Engineer: The target is Gp27: MIKIPVELDEEKKTVELEYVDVQFLACLSKFSGNKFSPKKTYSLTAKDVSEHLGIDISSAYEIANEAVHTFVGLAFIFKEDGKEQFSKFMLRCMLRPPENEEDVIAEFMFSEQGCRCLPMMVNAAVDALKEKQS

The starting design is an 86-residue minibinder: MSKAKVKVGPVGAFADVTLKKGYVWYSSAATLEKDGDDRVAVVTFPVNDDGDVKIVVIVPKSGKEAKVEVEPVNLEDVEITVHLKQ

In silico complex, binder last:
């Protein structure tokens, strides 16, 4: 299990993730440099995953498939305006086996709270993978 | 036929609902609000092929079991998971 930081408002927490989940988060660095938006649908191709992780195309779908099961179920309880709130990390996703490397294998949308957490989570995932590789 | 998975445990304030159809997953949560003797949470997903799918989670006053109602009732290849959260 790998601890990944999550910060909503002033409350800092961690989630414990499997290696494959951390690999998926690191692939979301593809979208770094732009603010994550709950109005956008994000997508990854088999090539995106292969290039970001340095793995065979044949493994890309399996990683995405396993990771999405984790993130579809992920939810946060946090305090906002003195009241506990419950928020889902991911609101919608699609997984599809590819026929070629250019095929989209995953599409996903994040909640507003998910979008606020993602930059820290993605950066931590990238750093965690660098540590494992070294 | 619709499938619903409800975890039995302490009754909480929230319903955590996931719907899967084909390759697509939908996820949302709703507060259980008092409705007569029951507490009820309602979640709606815009499932492209079926239009809006409404999921009603009903927790009776007894608190031992929850019921899940789905509209429309004739959905096929849909899996629904419901967890009650504190």
């Amino acid at each position: 299990m790998i601890k990944i930081p999550v910060e909503l408002d002033e409350e800092k927490k961690t989630v414990e993730l499997e290696y494959v989940d951390v690999q998926f988060l690191a692939c979301l660095s593809k979208f770094s440099g732009n603010k994550f938006s709950p109005k956008k649908t994000y997508s990854l191709t088999a090539k995106d995953v292969s290039e970001h992780l340095g793995i065979d195309i044949s493994s890309a779908y399996e990683i995405a498939n396993e990771a999405v099961h984790t993130f579809v179920g992920l939810a946060f309880i946090f305090k906002e305006d003195g009241k506990e709130q419950f928020s889902k990390f991911m609101l919608r996703c699609m997984l599809r086996p590819p026929e070629n490397e250019e095929d989209v294998i995953a599409e996903f949308m994040f909640s507003e709270q998910g979008c606020r957490c993602l930059p820290m989570m993605v950066n931590a995932a990238v750093d965690a993978l660098k540590e494992k590789q070294s | 036929m619709s499938k619903a998975k409800v975890k039995v445990g302490p009754v909480g304030a929230f319903a955590d609902v996931t719907l899967k159809k084909g390759y697509v997953w939908y996820s949302s949560a709703a507060t259980l609000e008092k409705d007569g003797d029951d507490r009820v949470a309602v979640v709606t997903f815009p499932v492209n092929d079926d239009g809006d799918v409404k999921i009603v989670v009903i927790v009776p006053k007894s608190g031992k079991e929850a019921k899940v109602e789905v509209e429309p009732v004739n959905l096929e290849d849909v899996e629904i998971t419901v967890h009650l959260k504190q």

How does it sit?

Analyst: Every structure and outcome here is a computed prediction, unchecked by experiment. The binder's third strand and adjoining loop run along target L91 to L95, with backbone hydrogen bonds from binder Y23, W25 and S27. Its second strand lies against target V72, F86 and K88.

Engineer: Binder F14, on that second strand, rests on target F86. Is the F14L variant predicted to be the better binder?

Analyst: No, predicted worse. Leucine still meets F86, but the pose shifts and binder K85 loses contact with that ring. A larger, flat side chain probably seats better here.

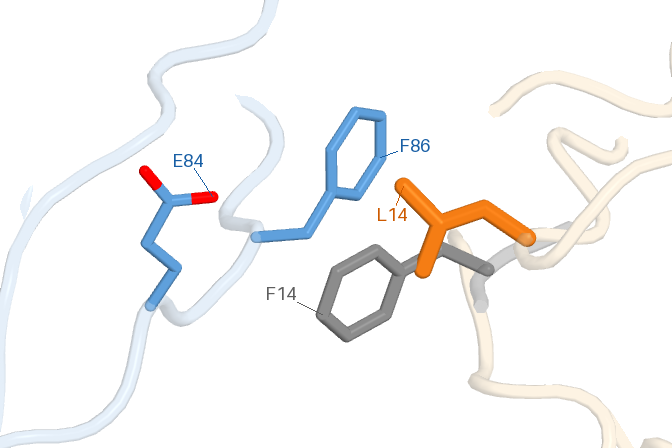
F14L beside target E84 and F86, with the old side chain gray, the new one orange and target residues blue. Each close-up shows one of several predicted models, with close polar atoms joined by dashes; the text follows the consensus of the predictions, so the two can differ.

Engineer: Binder Y26 lies against target R92. How does Y26I change affinity?

Analyst: Probably lowers it sharply, and the binder has no reliable placement. Isoleucine, shorter and branched near the backbone, may be unable to lie along the arginine.

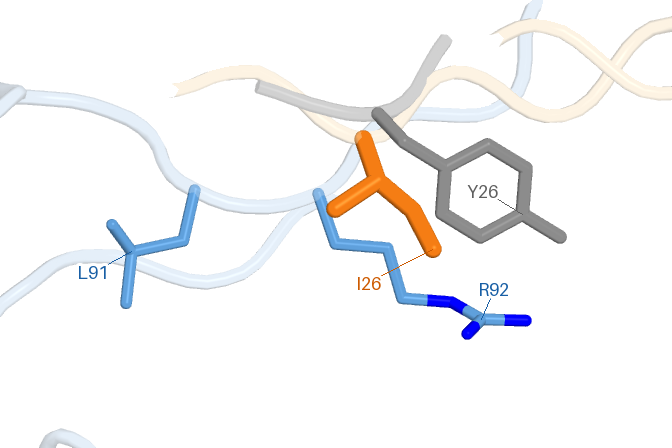
Y26I with target L91 and R92.

Engineer: Binder Q86, in a loop, grazes target I77. What does Q86A do for target engagement?

Analyst: Probably nothing. Alanine grazes I77 too, so the glutamine seems to add little.

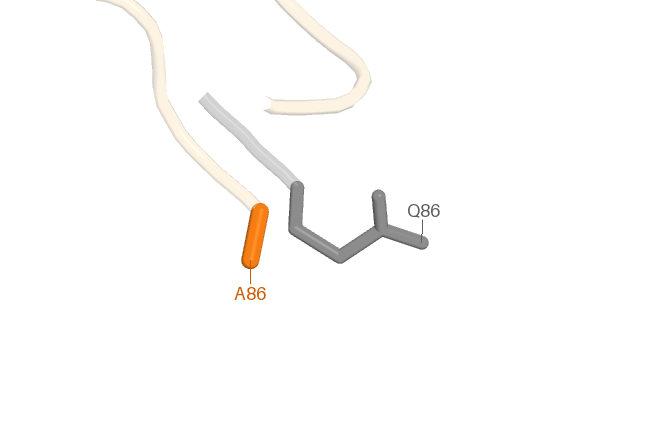
Q86A, with no target residue close enough to draw.

Engineer: Binder S27 hydrogen-bonds to target K88 and the V72 backbone, and both touches and pairs backbones with L91. Does S27E leave binding better or worse?

Analyst: Worse, by prediction, with no dependable pose. Despite K88 nearby, a charge may be costly to bury beside V72 and L91.

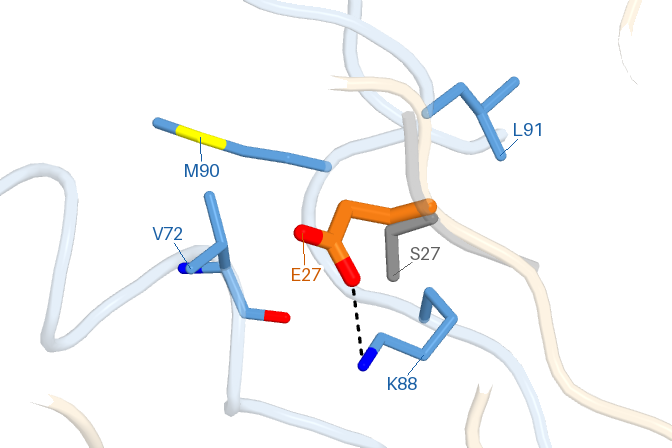
S27E among target V72, K88, M90 and L91.

Engineer: Back to binder Y26, against target R92. Is Y26M predicted to improve on the parent sequence?

Analyst: No, predicted comparable. Methionine keeps the R92 contact, though binder S27 stops packing against target L91. A long, flexible side chain can apparently replace the ring.

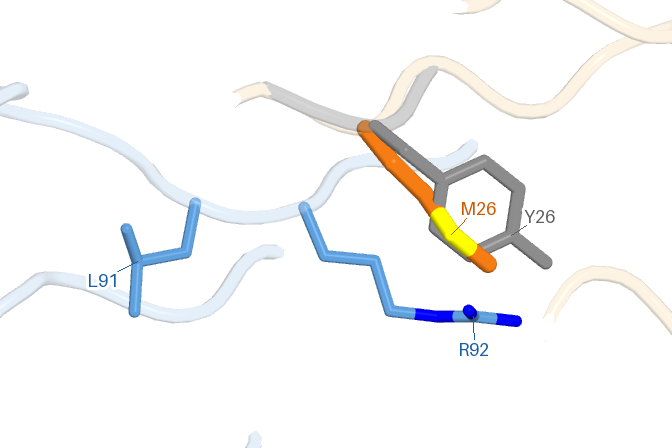
Y26M with target L91 and R92.

Engineer: Binder D16 touches target F86 and forms a salt bridge with K88, Y23 covers L95 to P97, and A29 meets F86 and K88. How do D16N, Y23L and A29L together change affinity?

Analyst: They probably lower it, and the docking becomes uncertain. The lost charge, the lost ring or crowding at position 29 could each be responsible.

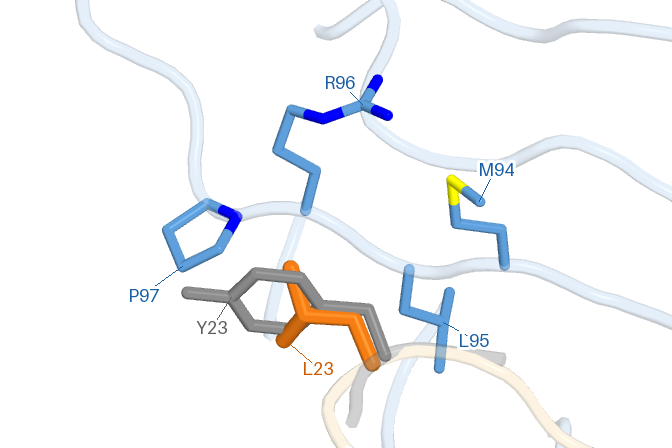
Y23L with target M94, L95, R96 and P97.

Engineer: What should Y26P do to engagement, replacing the binder's tyrosine on target R92?

Analyst: Probably weaken it greatly, with no trustworthy pose. Proline has little reach and no backbone NH, and likely distorts the strand that pairs with the target.

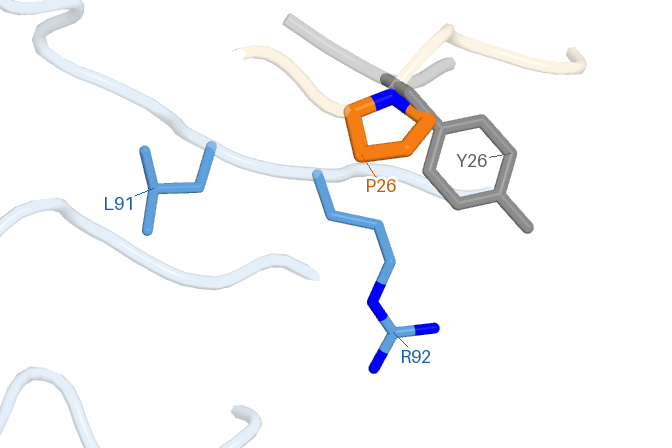
Y26P with target L91 and R92.

Engineer: Binder G9 and A13 make no steady target contact, while F14 sits on target F86. Do G9N, A13R and F14Y leave binding better or worse?

Analyst: Better, as modelled, so this becomes the parent sequence. R13 forms a salt bridge with target E84, Y14 stays on F86, and loop residue N9 remains uninvolved. The charge pair is a plausible cause, but the three mutations aren't separated.

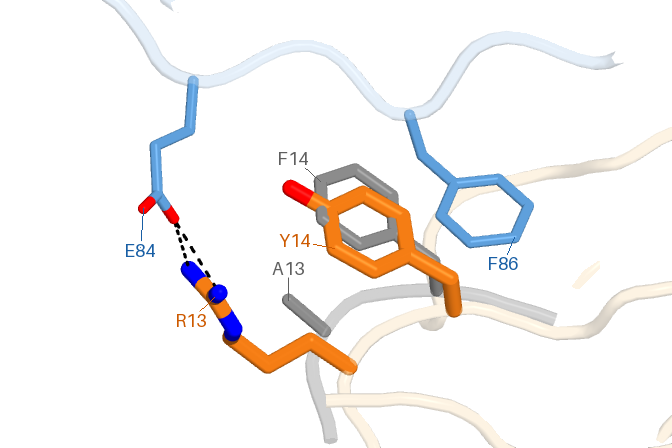
F14Y and A13R with target E84 and F86.

Engineer: Binder R13 now pairs with target E84, Y26 lies on R92, and A29 on F86 and K88. Is a variant with R13Q, Y26V and A29K predicted to be better?

Analyst: No, predicted far worse, without a credible placement. It removes a charge pair, puts a short branched residue at 26 and brings a lysine near target K88. Any of these might hurt.

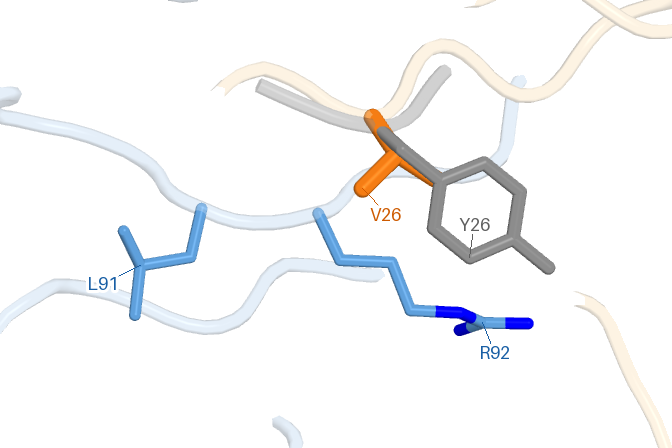
Y26V with target L91 and R92, the variant laid onto the earlier design's pose.

Engineer: Binder S27 hydrogen-bonds with target V72, K88 and L91. How does S27M change affinity?

Analyst: Probably raises it, and M27 joins the parent sequence. It keeps the L91 backbone bond and nestles among V72, K88, M90, L91 and R92. Binder Y23 also gains target M94, and W25 gains V68. Filling this largely nonpolar hollow seems worth more than serine's side-chain hydrogen bonds.

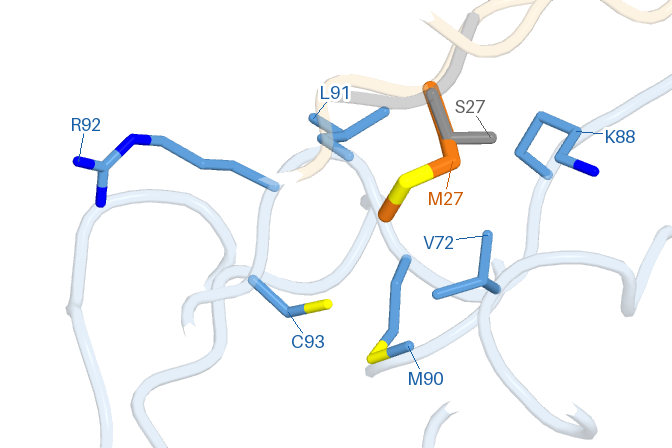
S27M among target V72, K88, M90, L91, R92 and C93.

Engineer: Binder Y23 spans target M94 to P97, with a backbone bond to L95. What does Y23E mean for engagement?

Analyst: Probably weaker engagement. Glutamate keeps the backbone bond and forms a salt bridge with R96, but packs against that residue alone. The ring's broad coverage appears more valuable than the charge pair.

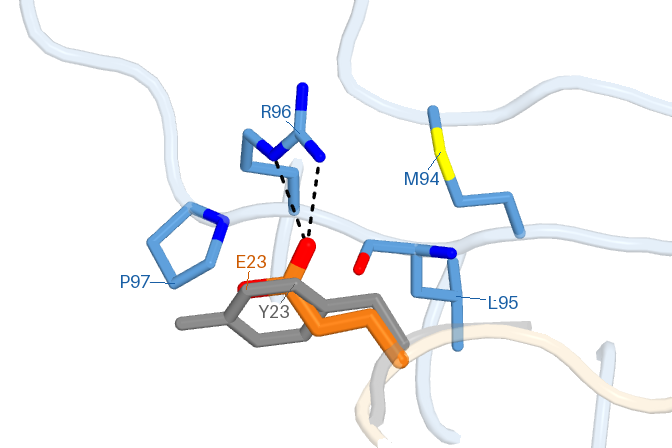
Y23E with target M94, L95, R96 and P97.

Engineer: Binder M27 fills the hollow by target V72 and L91, while K64 and T81 have no steady target contact. Do M27S, K64D and T81P leave binding better or worse?

Analyst: Much worse, by prediction. Serine recovers its hydrogen bonds but gives up most of methionine's packing. Proline may also disturb the binder's eighth strand, so the reversal can't take all the blame.

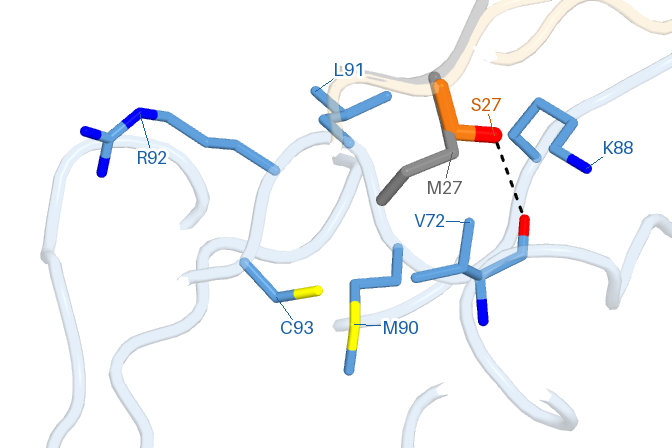
M27S among target V72, K88, M90, L91, R92 and C93.

Engineer: Binder N48, in a loop, just brushes target R92. Is N48Q predicted to be the better binder?

Analyst: No, predicted about equal. Glutamine makes no steady contact, suggesting that light touch matters little.

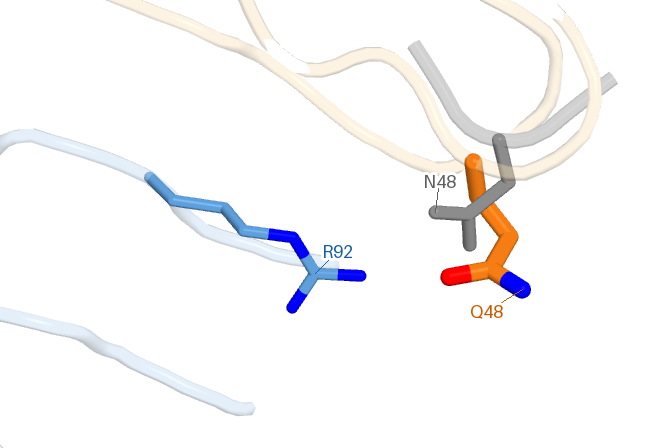
N48Q with target R92.

Engineer: Binder Y14 rests on target F86 and, in this parent sequence, hydrogen-bonds to E84. How does Y14W change affinity?

Analyst: Probably raises it, and W14 is carried forward. The hydrogen bond goes, but tryptophan spreads across I77, E84, Q85 and F86. With leucine's poorer showing, that suggests this patch rewards a broad aromatic face.

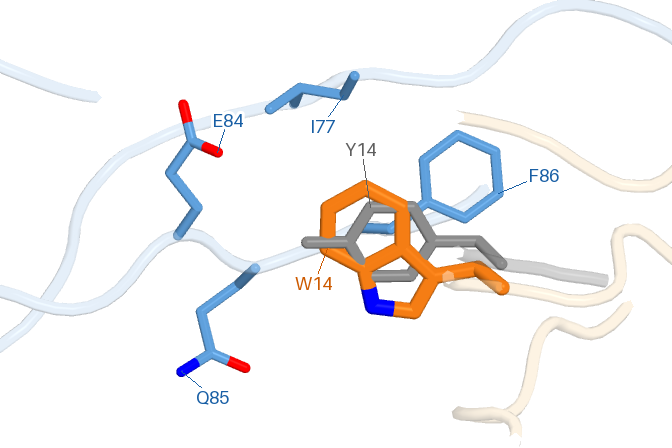
Y14W with target I77, E84, Q85 and F86.

Engineer: Binder D16 lies against target F86 and K88, pairing with the lysine's charge. What is the consequence of D16V for engagement?

Analyst: Probably much weaker engagement, with no well-defined pose. Valine suits a strand but cannot form the salt bridge, which may be the reason.

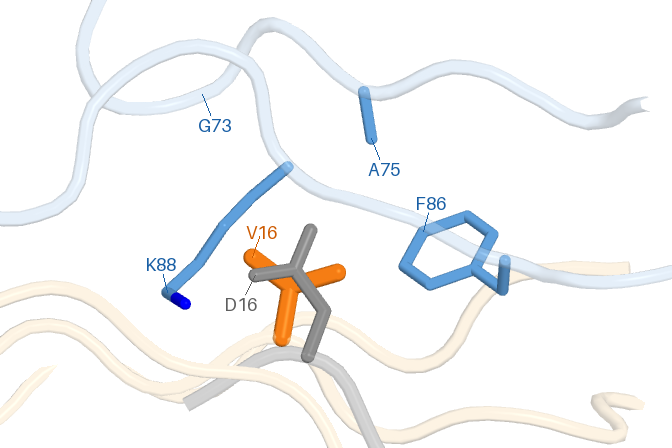
D16V with target G73, A75, F86 and K88.

Engineer: And D16S, replacing that same partner of target K88 with a small polar residue: better or worse?

Analyst: Predicted far worse, again without a reliable placement. Polarity alone seems insufficient. Every variant lacking this aspartate, including the combination with asparagine, fares worse, which points to its negative charge.

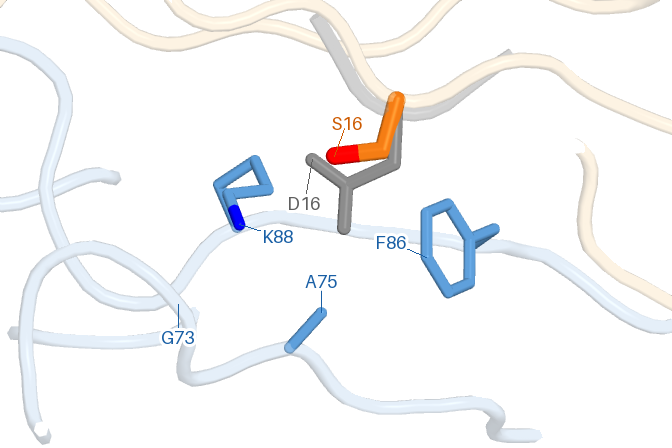
D16S with target G73, A75, F86 and K88, the variant laid onto the earlier design's pose.

Engineer: Binder K85, on the eighth strand, leans on target F86. Is K85E predicted to be better?

Analyst: No, predicted far worse. Glutamate makes no steady contact, binder R13 loses its salt bridge to target E84, and W14 loses I77 and E84. Lysine may help hold this corner together, while an added negative charge could repel E84.

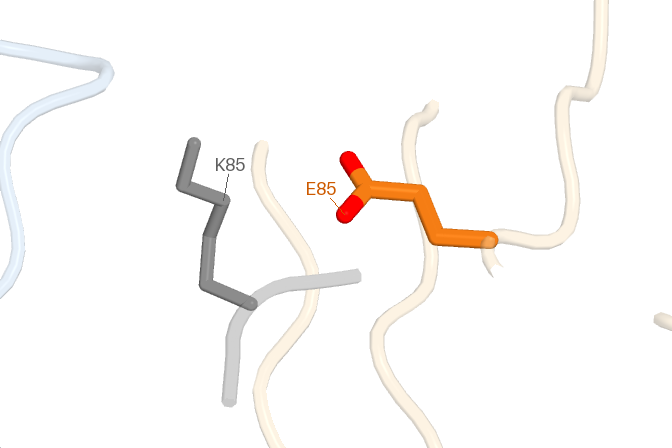
K85E, the old binder laid onto the new pose, with no target residue close enough to draw.

Engineer: Which design comes out best overall?

Analyst: The one carrying G9N, A13R, F14W and S27M: MSKAKVKVNPVGRWADVTLKKGYVWYMSAATLEKDGDDRVAVVTFPVNDDGDVKIVVIVPKSGKEAKVEVEPVNLEDVEITVHLKQ

It is predicted to bind far better than the start, with a confidently modelled interface.

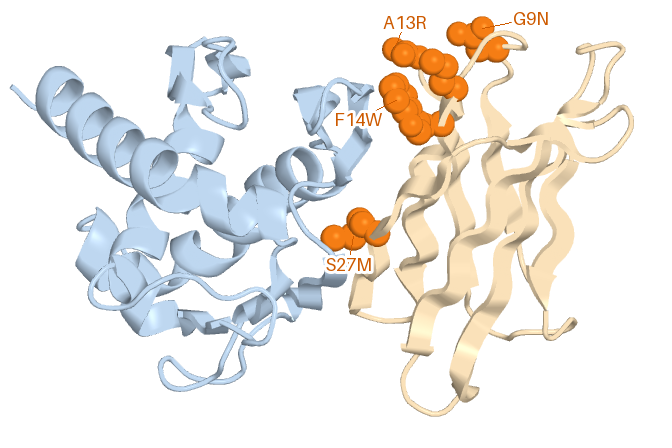
The whole final complex, target pale blue and binder pale orange, with side chains that differ from the start as orange spheres.

Engineer: What does this target want from a binder?

Analyst: The predictions favor backbone pairing from binder positions 23, 25 and 27 to target L95, C93 and L91. Along that stretch, they favor a ring at 23, tyrosine or methionine at 26 against R92, and methionine at 27 in the hollow by V72. Binder V24 and W25 also pack there but are never varied.

Around target F86, they favor a large aromatic at binder 14, aspartate at 16 for target K88, and lysine at 85. Arginine at 13 pairs with target E84, though it is never changed alone. Binder 48 and 86 tolerate the mutations tried.

They disfavor proline or isoleucine at 26, and possibly valine, along with leucine at 14, neutral residues at 16, and glutamate at 23, 27 or 85. A positive target residue nearby isn't reason enough to trade packing for a negative charge.